Binder replacements against BrnT-like toxin

The target is BrnT-like toxin: MQNEPVVAPSAYKHGVDADDTLHAFSNPLFVHRDDEGFTMIVGPATDAHLIEVGYIVASDGTPVIIHSMRPARPKFMR

The starting binder is: PGIFETAAEYINNPREVSLQQFKELLERLKKRRREVKAEIKALPKGSDARIRAYGVDTFLSTLIDQMKDLIAQTIVRLANQ

Predicted complex (target, then binder):
């Protein structure tokens, strides 16, 4: 059974709502994975503008989204 | 446990976390961020490793700000006990 992602309070800091965050999370165009367990992705918001979404995976397999920012910064668009 | 998993646990259950625990994690995050900034400077421009390090720096910046907010909230809760 797949765990639904959690949108942590910190993911709202830049004004991106949960629907846009989850849309981008589910539709990654660019993925940057770190050895310490952090992943940054770039994907579309519901209006197709690109946002960056950062998450970790909890010990129970749940993705925890800690960072979400619109627009995505160009350095992550590759 | 790593600093990112610890941060996620504290964010998810902040009422279970002491002021001292928040402050200790904040300092660990700041130290790691200084290390990551130095790593970025040493890595080739445009390399995948450098891009991943920028992502880590962003995550650390976000967590640092969140810990500061949780510290402030905890101080207010303790003052209102």
């Amino acid at each position: 059974m797949q765990n639904e992602p959690v949108v942590a309070p910190s993911a709202y800091k830049h004004g991106v709502d949960a629907d846009d965050t989850l849309h981008a999370f589910s539709n990654p165009l660019f993925v940057h994975r770190d050895d310490e367990g952090f992943t940054m992705i770039v994907g579309p918001a519901t209006d197709a503008h690109l946002i960056e979404v950062g998450y970790i995976v909890a010990s129970d397999g749940t993705p925890v989204i800690i960072h979400s920012m619109r627009p995505a910064r160009p350095k992550f668009m590759r | 446990p790593g600093i990112f998993e610890t941060a996620a646990e504290y964010i998810n259950n902040p009422r279970e976390v002491s002021l001292q625990q928040f402050k200790e994690l904040l300092e660990r995050l700041k130290k790691r961020r200084r290390e990551v900034k130095a790593e970025i400077k040493a890595l080739p421009k445009g390399s995948d490793a450098r891009i991943r390090a920028y992502g880590v720096d962003t995550f650390l910046s976000t967590l640092i700000d969140q810990m500061k907010d949780l510290i402030a909230q905890t101080i207010v809760r303790l003052a209102n006990q």

Every structure and binding outcome here comes from computation rather than experiment.

The first mutant pairs p.Tyr54Glu with p.Phe59Trp in binder helix 3, where Tyr54 rests against target Lys75 and Phe59 against target Phe38, Tyr55, Ile56 and Ile66. It is predicted to be a far weaker binder. No reliable bound arrangement emerges, and neither replacement can be blamed alone. The start remains the template, the running best, which changes only when a mutant improves on it.

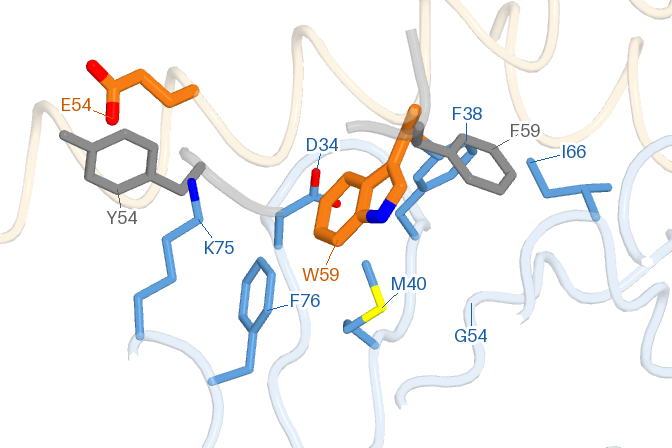
Replacements p.Tyr54Glu and p.Phe59Trp near target Phe38, Ile66 and Lys75, with old side chains gray, new ones orange and target residues blue. Throughout, dashed lines are the polar contacts of just the one model drawn; the description keeps to bonds found in a majority of the models.

In helix 1, p.Ala7Val replaces an alanine with no lasting target contact. The modeled complex is about as stable as before. Valine also stays clear of the target, although binder Ala8 loses target Ile56 and binder Phe59 loses target Tyr55.

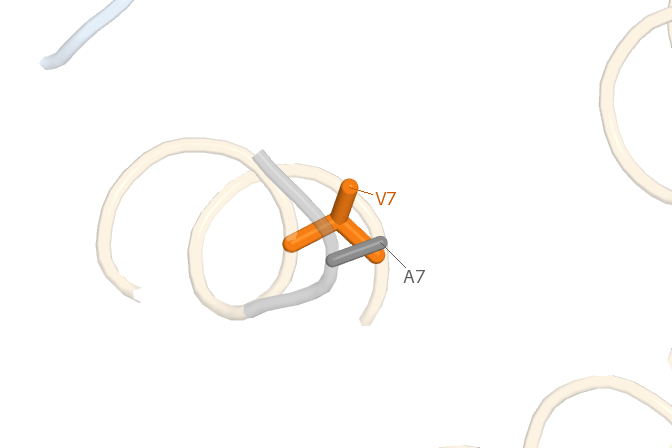
Replacement p.Ala7Val, with no target residue near enough to draw.

Replacement p.Tyr54Gln removes the ring lying against target Lys75. The predicted verdict is a roughly equivalent binder. Glutamine keeps that contact, suggesting that it does not require an aromatic ring.

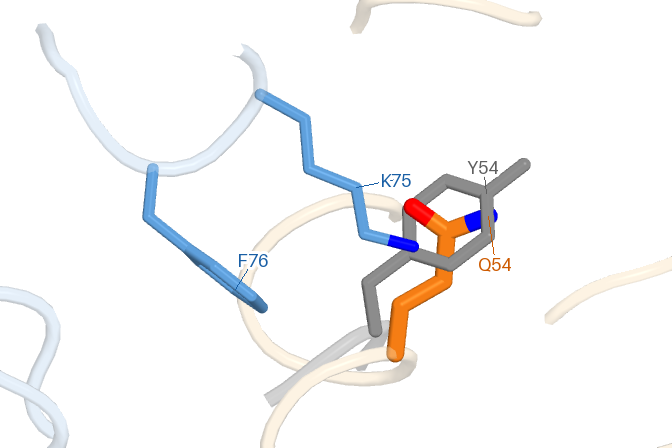
Replacement p.Tyr54Gln beside target Lys75 and Phe76.

In helix 2, p.Arg32Asn replaces an arginine that forms a salt bridge with target Glu36. Predicted binding falls sharply. The binder can no longer be placed with confidence, probably because short, neutral asparagine supplies neither the reach nor the charge for that bridge.

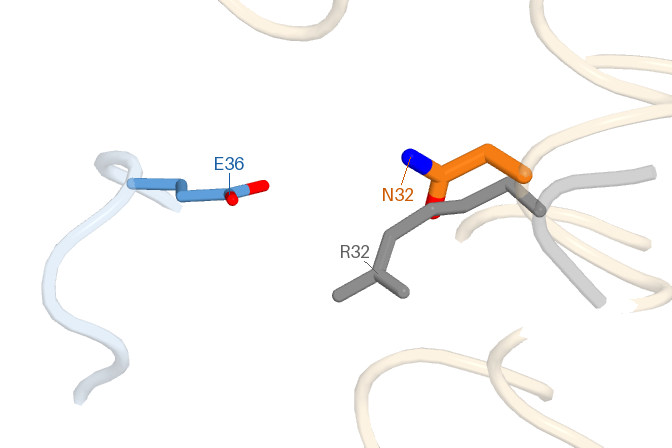
Replacement p.Arg32Asn beside target Glu36.

Replacement p.Asn12Leu alters a helix 1 residue with no consistent target partner. The mutant is predicted to be a stronger binder and becomes the template. Leucine nestles against target Val6, Thr62 and Val64, and binder Glu9 gains a hydrogen bond to the backbone of target Ser59. Burying this largely nonpolar patch likely explains the gain.

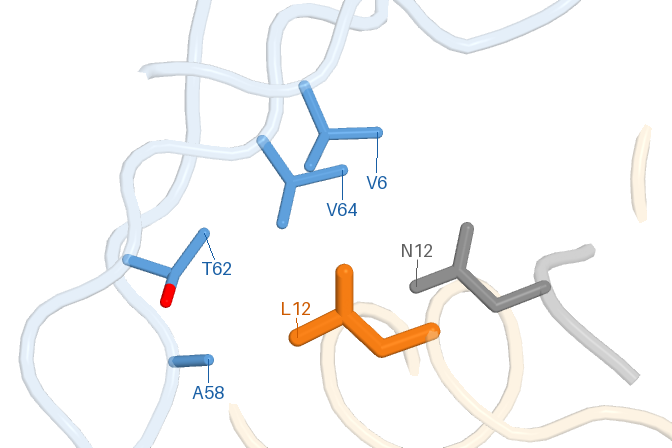
Replacement p.Asn12Leu among target Val6, Ala58, Thr62 and Val64.

The next mutant combines p.Glu5Leu and p.Ile11Ala in helix 1, where Glu5 leans on target Ser59 and Ile11 grazes target Ala8, Val64 and Ile66. The modeled complex is destabilized. Binder Leu5 meets target Ala58, binder Ala11 has no stable partner, and binder Ala8 loses target Ile56, Ala58 and Val64. Helix 1 seems less well seated, through either replacement or both.

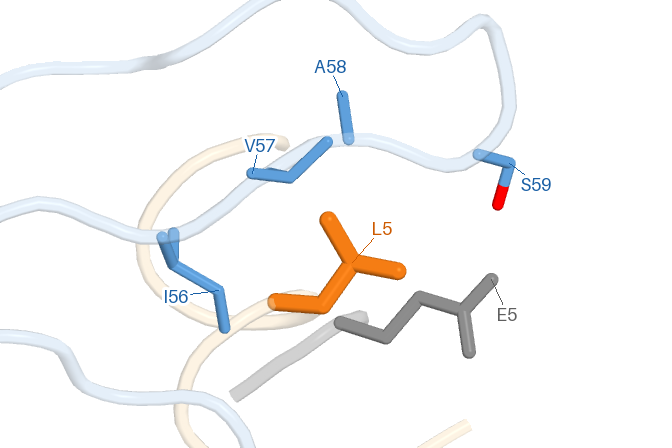
Replacement p.Glu5Leu near target Ala58 and Ser59.

Replacements p.Glu9Asn and p.Tyr54Glu come together; binder Glu9 hydrogen-bonds to target Ser59, while binder Tyr54 lies against target Lys75. The predicted verdict is a greatly improved binder, and both enter the template. Asn9 keeps the hydrogen bonds, Glu54 forms a salt bridge with target Lys75, and binder Glu5 gains a hydrogen bond to target Ser59. Charge pairing plausibly helps, but neither replacement is tested alone. Since Glu54 is accommodated here, Trp59 becomes the likelier cause of the first mutant's loss.

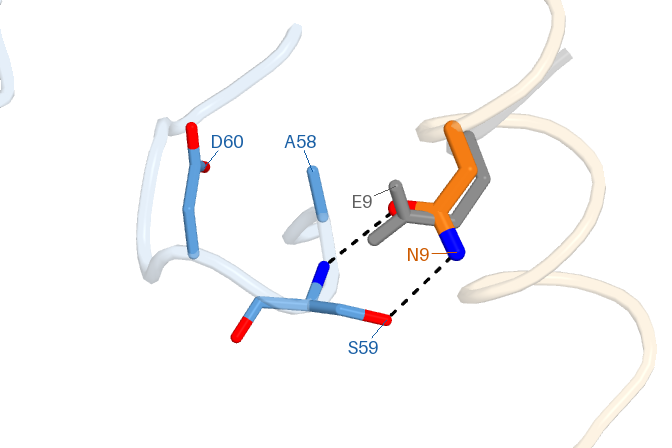
Replacement p.Glu9Asn near target Ala58, Ser59 and Asp60.

In helix 3, p.Leu63Phe enlarges a residue touching target Ile56 and Ile66. Predicted binding is greatly reduced. Phenylalanine retains only Ile66, and binder Ala8 and Phe59 also lose target Ile56. The rigid ring probably wedges the binder away from this strand.

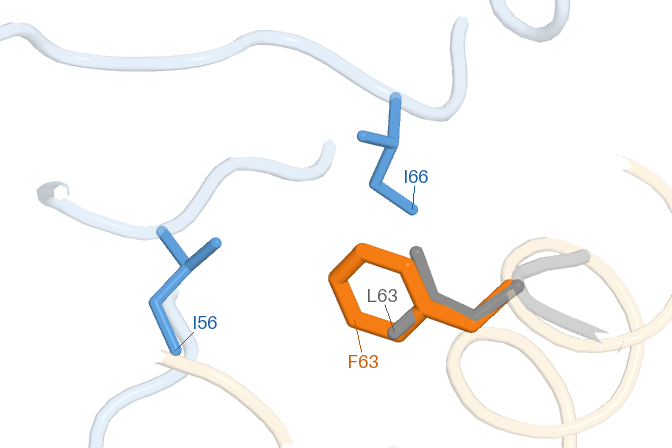
Replacement p.Leu63Phe beside target Ile56 and Ile66.

Replacement p.Asp48Ile removes a helix 3 aspartate that forms a salt bridge with target Arg78. The mutant is predicted to bind about as well as the template. Isoleucine only brushes the arginine, so this bridge to a target loop apparently adds little.

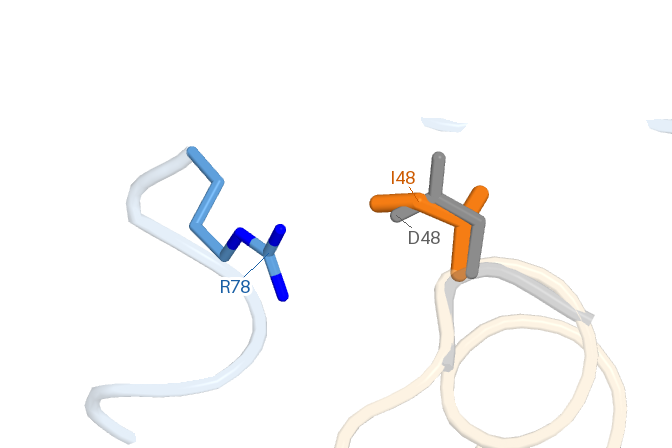
Replacement p.Asp48Ile beside target Arg78.

Replacement p.Leu12Phe changes the leucine seated on target Val6, Thr62 and Val64. The modeled complex is strongly destabilized. Of these partners, phenylalanine keeps only Val6, suggesting that the patch selects for shape as well as hydrophobicity.

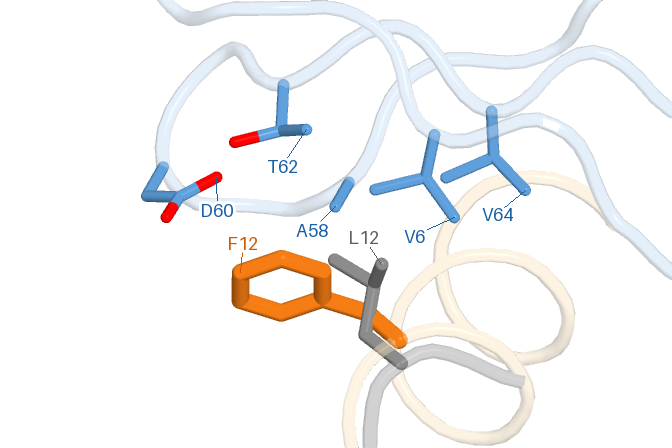
Replacement p.Leu12Phe among target Val6, Thr62 and Val64.

In helix 3, p.Ile51Gln replaces an isoleucine touching target Lys75 and Phe76. The predicted verdict is a comparable binder. Glutamine keeps Lys75 and trades Phe76 for a hydrogen bond to target Arg78, while binder Thr58 loses target His67 and Arg73. Gains and losses may cancel.

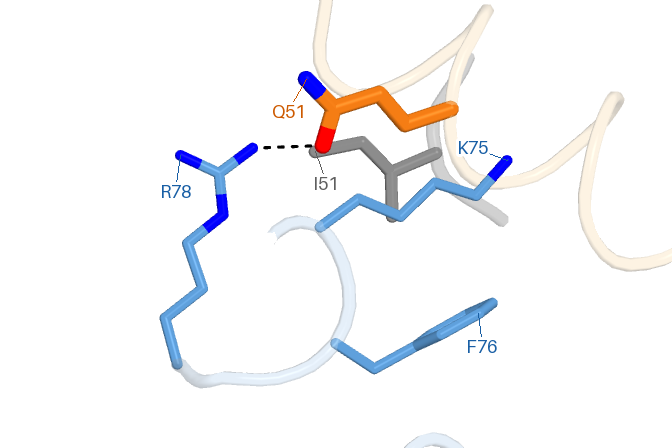
Replacement p.Ile51Gln near target Lys75, Phe76 and Arg78.

Replacement p.Ile51Val shortens the same isoleucine beside target Lys75 and Phe76. Predicted binding hardly changes. Valine reaches both residues, so the extra carbon appears dispensable.

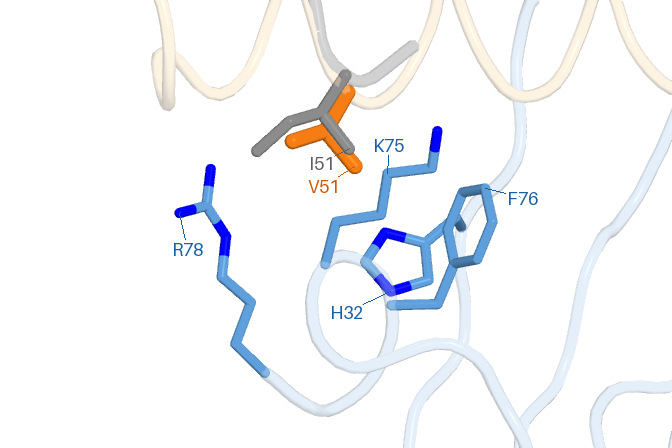
Replacement p.Ile51Val near target His32, Lys75, Phe76 and Arg78.

Replacement p.Glu5Trp changes a glutamate that both touches and hydrogen-bonds to target Ser59. The mutant is predicted to be a far weaker binder. Tryptophan stays against the serine without the hydrogen bond. That loss, perhaps with excess bulk beside the target loop, may explain the drop.

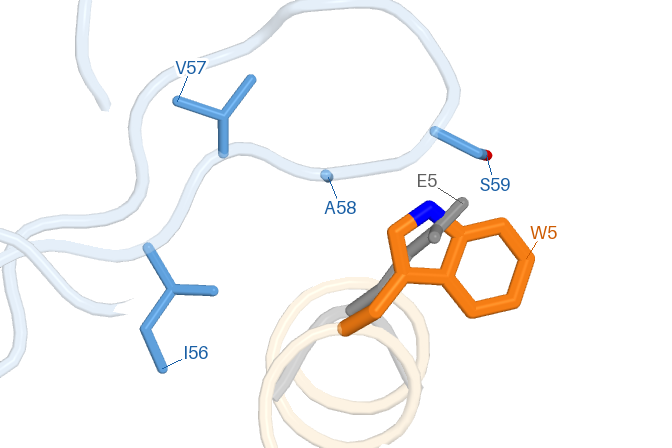
Replacement p.Glu5Trp near target Ala58 and Ser59.

In helix 1, p.Ala8Gln lengthens a side chain tucked against target Ile56, Ala58 and Val64. The modeled complex is much less stable. Glutamine loses Ile56, binder Glu5 leaves target Ser59, and binder Asn9 loses its bond to that serine's backbone. A long polar group in this tight, nonpolar space likely displaces the helix.

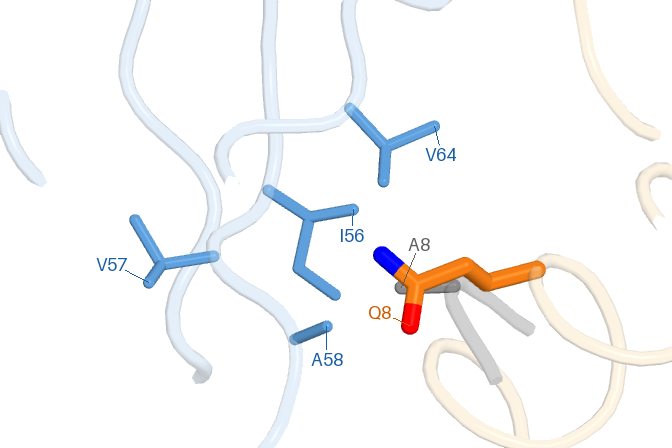
Replacement p.Ala8Gln among target Ile56, Ala58 and Val64.

The next mutant carries p.Ile3Lys in helix 1 and p.Gly46Lys in a loop; Ile3 has no regular target partner, and Gly46 skims target Arg78. The predicted verdict is an essentially equivalent binder. Lys3 forms a salt bridge with target Glu36, and Lys46 remains at the fringe of Arg78. The new bridge may add little because binder Arg32 already pairs with that glutamate.

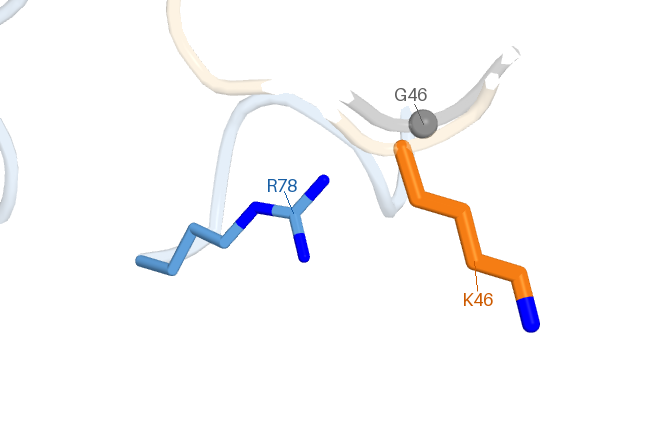
Replacement p.Gly46Lys beside target Arg78.

Replacement p.Asp48Pro changes the aspartate paired with target Arg78. Predicted binding stays about level. Proline makes no sustained target contact, again suggesting that this salt bridge is optional.

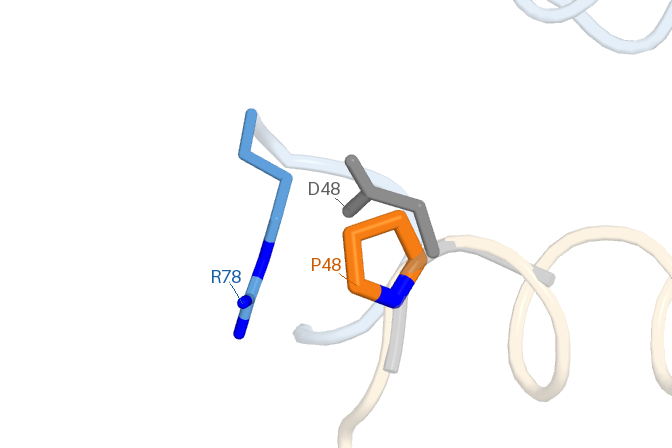
Replacement p.Asp48Pro beside target Arg78.

Replacement p.Leu12His puts a polar ring where leucine covers target Val6, Thr62 and Val64. The mutant is predicted to bind far more weakly. Histidine makes only glancing contact with target Val6, Asp60 and Thr62, probably matching neither the shape nor the nonpolar character of the patch.

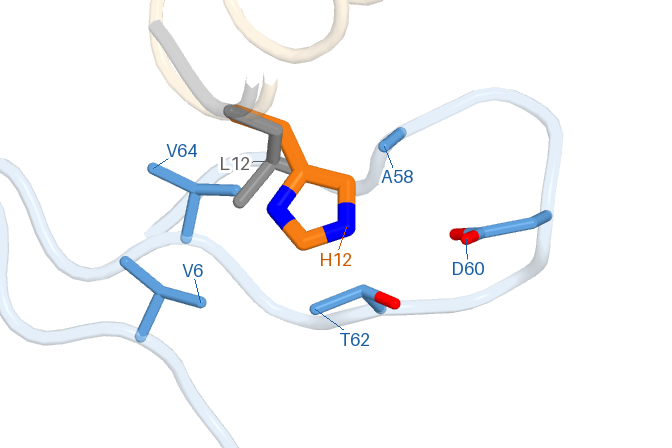
Replacement p.Leu12His among target Val6, Asp60, Thr62 and Val64.

In helix 3, p.Thr58Met replaces a threonine that touches target His67 and hydrogen-bonds to target Arg73. The stability of the modeled complex is largely unaffected. Methionine keeps His67 without the hydrogen bond, binder Ile51 loses target Phe76, and binder Asp65 loses its salt bridge to target Lys13. The contacts do not explain why these losses are tolerated.

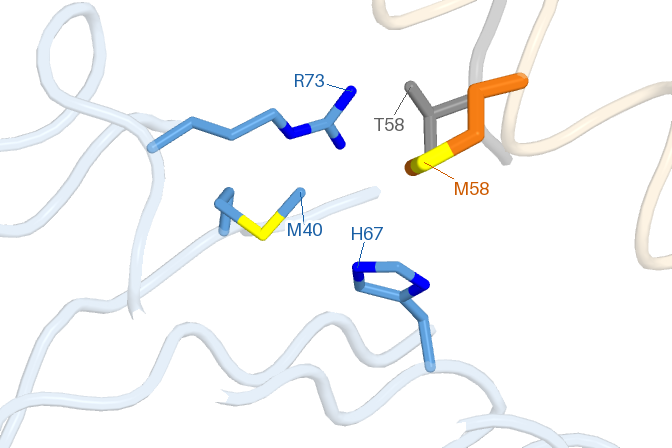
Replacement p.Thr58Met near target Met40, His67 and Arg73.

Replacement p.Phe59Gly removes a helix 3 side chain lying against target Phe38, Met40, Gly54, Tyr55, Ile56 and Ile66. The predicted verdict is an improved binder, and it becomes the template. Glycine only grazes target Phe38 and Ile66, but binder Arg32, Ile51 and Val56 gain packing against target Glu36, His32 and Asp34, respectively. Removing the ring may let the helices settle closer, which also fits the poor result of the mutant containing Trp59.

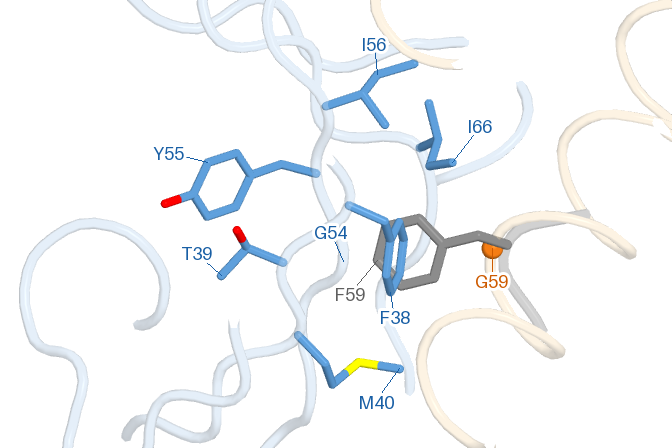
Replacement p.Phe59Gly among target Phe38, Met40, Ile56 and Ile66.

The best design carries p.Glu9Asn, p.Asn12Leu, p.Tyr54Glu and p.Phe59Gly. Its interface is confidently modeled, and it is predicted to bind far better than the start.

Its sequence is: PGIFETAANYILNPREVSLQQFKELLERLKKRRREVKAEIKALPKGSDARIRAEGVDTGLSTLIDQMKDLIAQTIVRLANQ

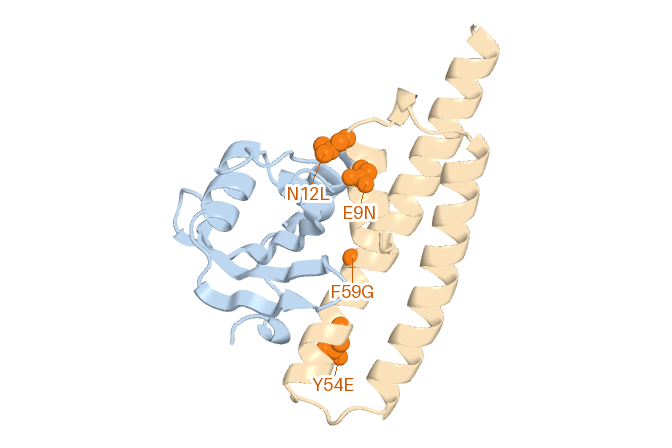
The final complex, with the target pale blue, the binder pale orange and side chains that differ from the start as orange spheres.

The predictions favor a binder whose helix 1 fits closely over target Val6, Ile56 and Val64. That means a small alanine at binder position 8, leucine at 12, and polar residues at 5 and 9 that hydrogen-bond to target Ser59. In helix 3 they favor leucine at 63, against target Ile56 and Ile66, and minimal bulk at 59. They also favor arginine at 32 opposite target Glu36 and, at least together with Asn9, glutamate at 54 opposite target Lys75.

Binder positions 7, 48, 51 and 58 tolerate the replacements tried, as do 3 and 46 when changed together. The predictions argue against large rings at 5, 12, 59 and 63, a long side chain at 8, and giving up the salt bridge at 32.